The target is an Mth938-like domain-containing protein from Algihabitans. Its site is a helical face carrying charged and nonpolar side chains, bordered by strands and loops.

Target sequence: MKDADVTPSLPEGRHLVEGYGPGRFTVAGQLHEGAILLTANEVAPWVVASLDDVTLESLAFILEKTPPYEVLLIGTGAKSALLPKALRSAIRERGPVPECMGTGAAARTFNLLQTEGRRVAAALVTV

The starting design is a 90-residue minibinder: MTEEERRIKEKLVRELRRIEREAVLEESGDETKRAGLRKAKRIIRFLKERFGNNPDFLDVLVYAYKVYGEIAMKLDPNYSYEQAKKDLLN

Every structure here, and every verdict on whether binding rises, falls or holds, is computed rather than measured. Mutations are always in the binder, and the residues they contact belong to the target.

Problem: Binder Met73 rests on target Lys2 and Arg108, while Lys85 grazes Leu112 and Thr115. How should Met73Leu+Lys85Glu rank against the running best, for now the starting design?

Solution: Below it in predicted binding. Leu73 hardly reaches Arg108, Glu85 stays peripheral, and binder Ala84 leaves Leu112. Thinner packing may be responsible.

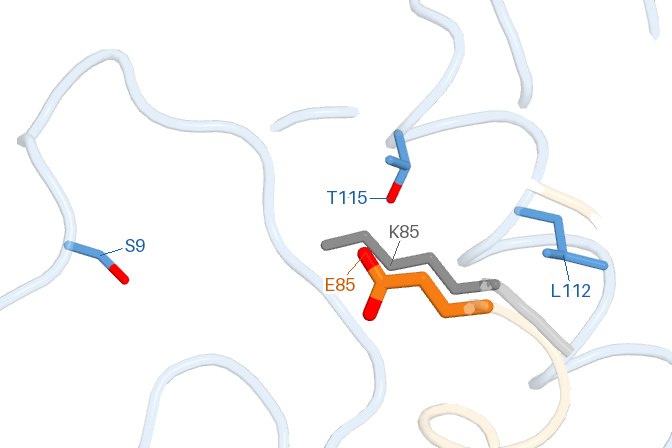
Lys85Glu near target Ser9, Leu112 and Thr115, with the old side chain gray, the new one orange and target residues blue. These views use one predicted model apiece and draw its polar contacts as dashes; the description keeps to bonds found in a majority of the models.

Problem: The backbone of loop residue Gly52 hydrogen-bonds to target Arg118; Tyr81, in helix 4, lies against Asn111 and Leu112 and hydrogen-bonds to Thr115. What is the expected outcome of Gly52Asp+Tyr81Arg?

Solution: Probably much diminished binding. Asp52 adds a salt bridge to Arg118, but the binder shifts and Arg81 meets Glu18 instead. Binder Ala84 and Leu89 also leave Leu112, suggesting that the ion pair cannot repay the lost nonpolar contact.

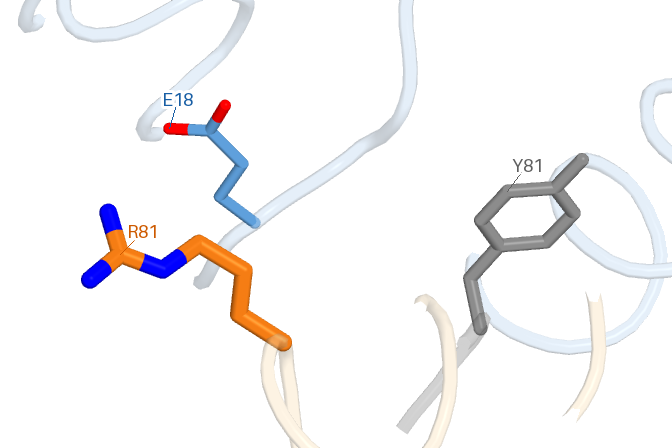
Tyr81Arg and target Glu18, with the old binder superposed on the new pose.

Problem: In helix 3, Val62 touches target Val71 and Glu99; Tyr65 covers Thr109, Leu112, Leu113 and Glu116, hydrogen-bonding to the last. So if I introduce Val62Arg+Tyr65Arg, does binding go down?

Solution: Yes, it is predicted to drop sharply. No reliable placement emerges, perhaps because long, charged side chains suit this largely nonpolar patch poorly.

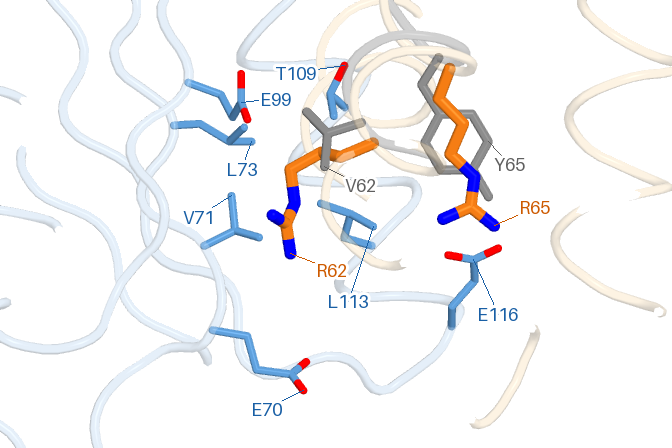
Val62Arg+Tyr65Arg superposed on the earlier pose, near target Val71, Glu99, Leu113 and Glu116.

Problem: Leu58 sits against target Glu70, Val71 and Arg118, and Lys66 against Met101. What is the binding consequence of Leu58Phe+Lys66Phe?

Solution: Greatly reduced predicted binding. Both rings keep the old partners and Phe66 adds Ala105, but the binder moves, separating its Tyr65 from Thr109 and its Tyr79 from Arg108. The extra bulk may displace helix 3.

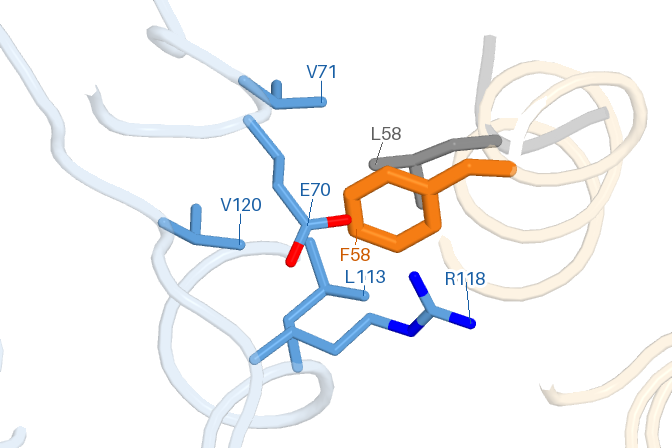
Leu58Phe among target Glu70, Val71, Leu113, Arg118 and Val120.

Problem: Return to Gly52 and its backbone hydrogen bond to target Arg118. Does Gly52Ala make a weaker binder?

Solution: No, predicted binding is about unchanged. Ala52 has no lasting contact, so that bond seems dispensable.

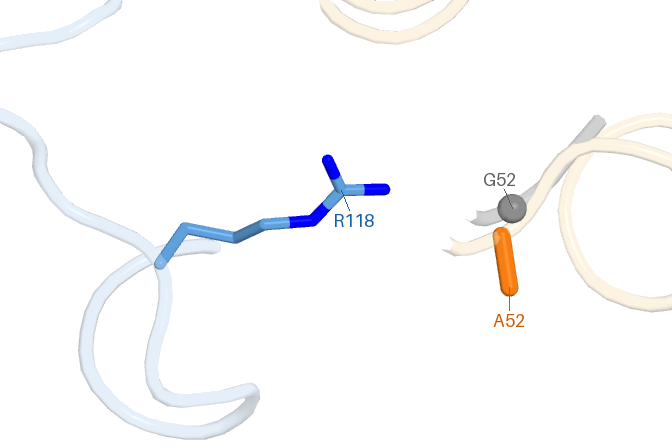
Gly52Ala beside target Arg118.

Problem: Tyr65 and Tyr81 both touch target Leu112, and hydrogen-bond to Glu116 and Thr115 respectively. How should Tyr65His+Tyr81Ser rank against the running best?

Solution: Far below it in predicted binding. The binder repositions, His65 keeps only Thr109 and Leu112, and Ser81 trades Leu112 and Thr115 for Arg108 and a hydrogen bond to Asn111. Smaller, polar groups probably cover the leucines poorly.

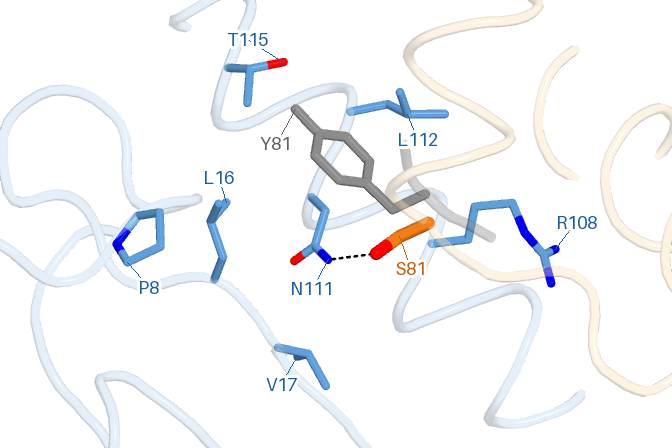
Tyr81Ser near target Arg108, Asn111, Leu112 and Thr115.

Problem: Tyr65 spans the target helix from Thr109 to Glu116. What is the expected outcome of Tyr65Trp alone?

Solution: Probably much diminished binding. Trp65 still touches Leu112, Leu113 and Glu116, but loses Thr109 and the hydrogen bond, while binder Tyr79 leaves Arg108. Tyrosine's shape and hydroxyl seem to matter more than ring size.

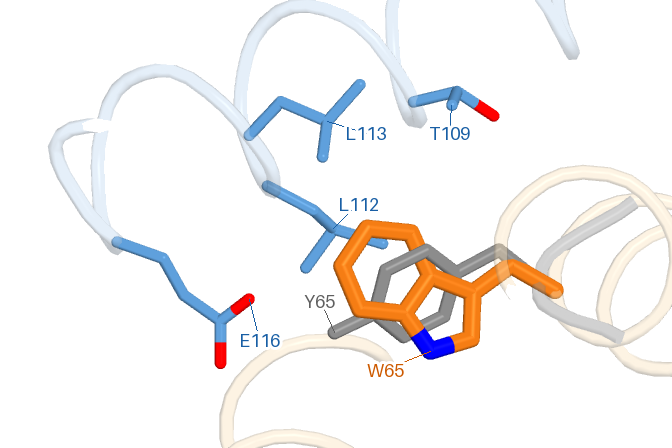
Tyr65Trp against target Thr109, Leu112, Leu113 and Glu116.

Problem: Val62 contacts target Val71 and Glu99, and loop residue Tyr79 leans on Arg108. So if I introduce Val62Ala+Tyr79Glu, does binding go down?

Solution: Yes, the predicted drop is large. Glu79 forms a salt bridge with Arg108, but Ala62 keeps only Val71, and the binder slides, taking its Tyr81 off Leu112. Lost packing again appears to outweigh an ion pair.

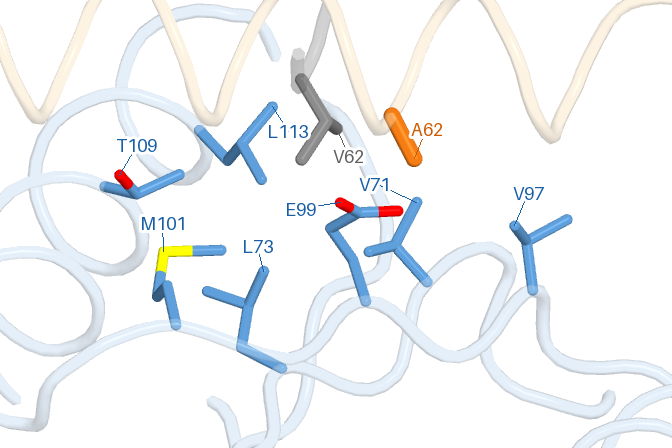
Val62Ala near target Val71, Glu99 and Leu113.

Problem: Gly52 bonds to target Arg118, and Leu88 just brushes Leu112. Summarise the binding consequence of Gly52Met+Leu88Met.

Solution: Reduced predicted binding. Met52 only skims Glu116 and Arg118. Met88 settles onto Leu112, but binder Leu89 loses Leu112, Thr115 and Glu116, which may be a poor exchange.

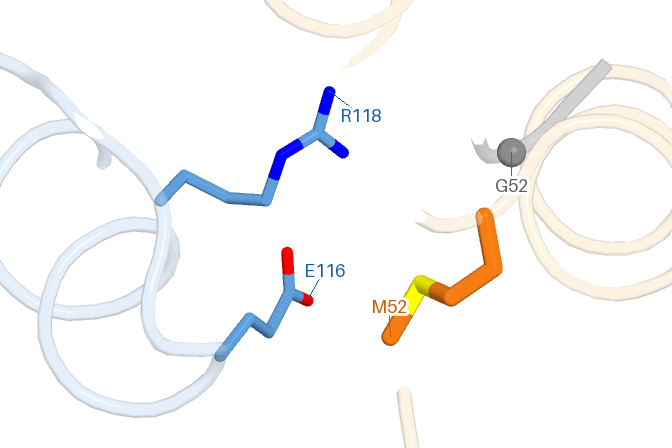
Gly52Met beside target Glu116 and Arg118.

Problem: Leu61, in helix 3, hardly reaches target Glu116 and Arg118. Does Leu61Tyr make a weaker binder?

Solution: No, predicted binding stays about level. Tyr61 lies against Leu113 and Glu116 and hydrogen-bonds to the latter; why this brings no gain is unclear.

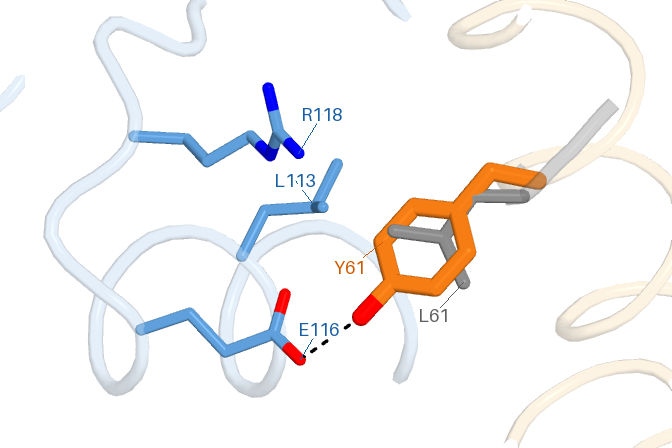
Leu61Tyr near target Leu113, Glu116 and Arg118.

Problem: Met73 touches target Lys2 and Arg108; Tyr81 touches Asn111 and Leu112 and bonds to Thr115. How should Met73Glu+Tyr81Phe rank against the running best?

Solution: Above it in predicted binding, so both mutations are carried forward. Glu73 forms a salt bridge with Arg108, while Phe81 keeps Asn111 and Leu112 without the hydrogen bond. Adding complementary charge while preserving the ring plausibly helps, though neither mutation is tested alone.

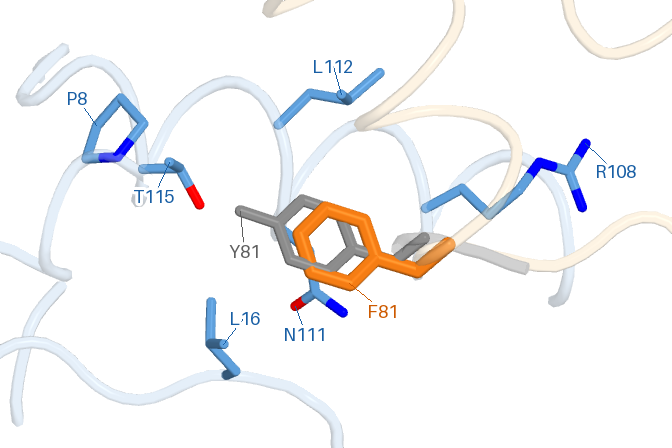
Tyr81Phe near target Asn111, Leu112 and Thr115.

Problem: Arg7, in helix 1, has no regular partner, and Lys85 grazes target Thr7, Pro8 and Leu112. What is the expected outcome of Arg7Lys+Lys85Pro?

Solution: Probably diminished binding. Lys7 remains uninvolved and Pro85 meets Leu112, but binder Phe81 abandons Asn111 and Leu112 for Val17 and Glu18. Proline, lacking a backbone NH, may distort helix 4.

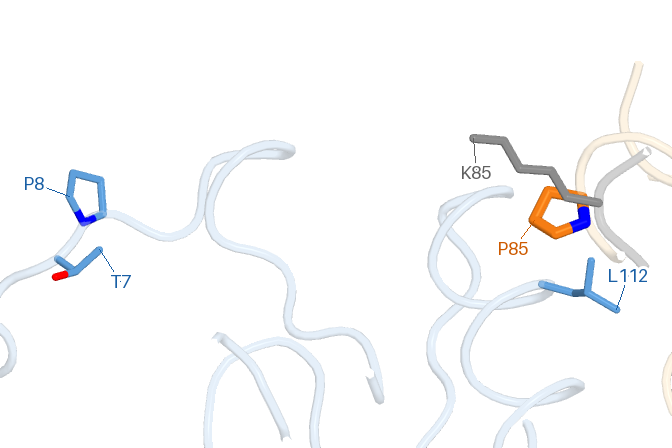
Lys85Pro near target Thr7, Pro8 and Leu112.

Problem: Gly69, in helix 3, hydrogen-bonds to target Arg108 through its backbone. So if I introduce Gly69Asp, does binding go down?

Solution: No, it is predicted to rise, and this mutant becomes the running best. Asp69 nestles against Ala105 and forms a salt bridge with Arg108, which also gains a hydrogen bond to the binder's Tyr79 backbone. A short acid seems well placed to hold this arginine.

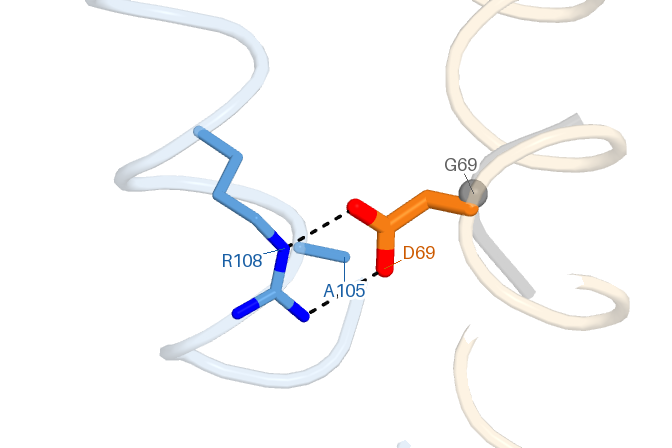
Gly69Asp beside target Ala105 and Arg108.

Problem: Asp69 engages target Ala105 and Arg108, while Leu89 covers Leu112, Thr115 and Glu116. Summarise the binding consequence of Asp69Phe+Leu89Trp.

Solution: Reduced predicted binding. Phe69 touches Ala105, Arg108, Thr109 and Leu112 but cannot form the salt bridge, and Trp89 only skims Leu112 and Glu116. Either loss could be responsible.

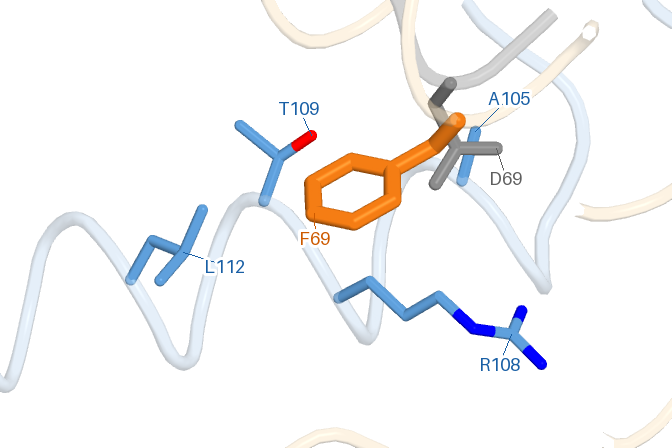
Asp69Phe among target Ala105, Arg108, Thr109 and Leu112.

Problem: Tyr65 still spans target Thr109 to Glu116; Lys66 rests on Met101 and hydrogen-bonds to the Cys100 backbone. Does Tyr65Ile+Lys66Pro make a weaker binder?

Solution: Yes, far weaker in the prediction. Ile65 retains only Thr109, and Pro66 only Met101. Lost coverage and hydrogen bonds likely contribute, and proline may strain helix 3.

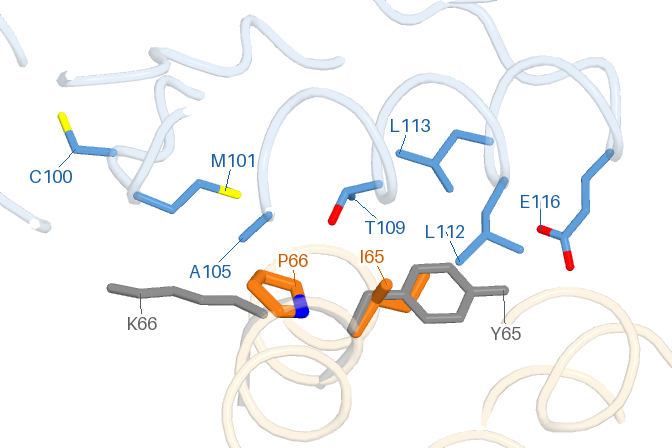
Tyr65Ile+Lys66Pro near target Cys100, Met101, Thr109 and Leu112.

Problem: Binder Pro55 grazes target Glu70, and the binder's own Glu70 grazes target Ser80. How should Pro55Val+Glu70Asp rank against the running best?

Solution: About level in predicted binding, and it is not kept. Val55 rests on target Glu70, while Asp70 just brushes Ala105. Gains and losses elsewhere may cancel.

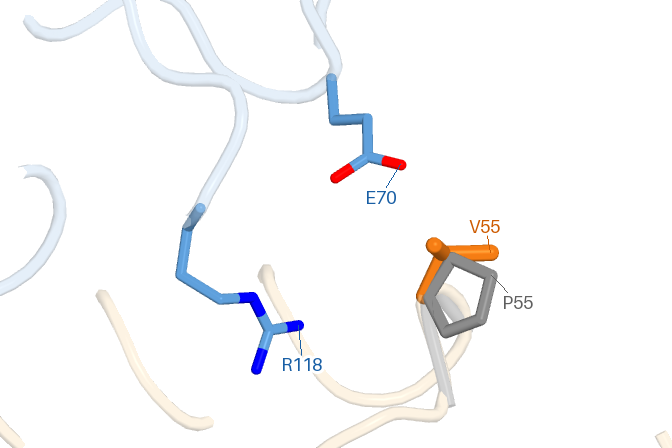
Pro55Val near target Glu70 and Arg118.

Problem: With Asp69, Glu73 and Phe81 in place, Tyr65 keeps its original partners, including the hydrogen bond to target Glu116. What is the expected outcome of Tyr65Trp now?

Solution: Probably diminished binding again. Trp65 touches only Leu112 and Leu113, and binder Lys48 loses its salt bridge to Glu116. The larger ring apparently disturbs its neighbours.

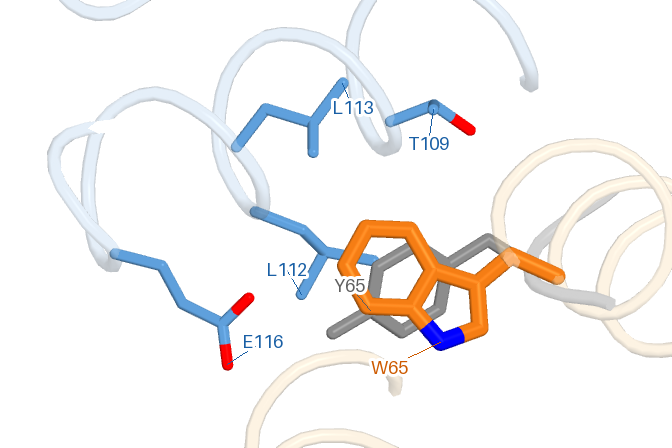
Tyr65Trp near target Thr109, Leu112, Leu113 and Glu116.

The best design overall carries Gly69Asp+Met73Glu+Tyr81Phe. It is predicted to bind far better than the start, with a confidently modelled interface.

Final sequence: MTEEERRIKEKLVRELRRIEREAVLEESGDETKRAGLRKAKRIIRFLKERFGNNPDFLDVLVYAYKVYDEIAEKLDPNYSFEQAKKDLLN

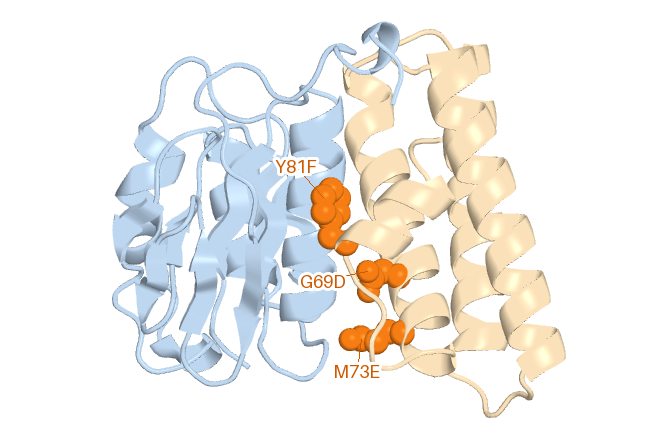
The final complex, target pale blue and binder pale orange, with side chains that differ from the start as orange spheres.

What does this target want? The predictions favor tyrosine at binder position 65, lying across target Leu112 and Leu113 and hydrogen-bonding to Glu116; every mutant replacing it fares worse. They favor further nonpolar cover for Leu112, from a ring at 81 together with Ala84 and Leu89. For target Arg108 they favor acids, aspartate at 69 most clearly and probably glutamate at 73, with Tyr79 alongside. Binder Leu58 and Val62 supply aliphatic packing on target Val71, Lys66 reaches Cys100 and Met101, and Lys48 pairs with Glu116.

The predictions disfavor tryptophan at 65 and, on the less certain evidence of paired mutations, arginine at 62, 65 or 81, extra bulk at 58, 66 or 89, prolines at 66 or 85, and salt bridges gained at the expense of packing on Leu112.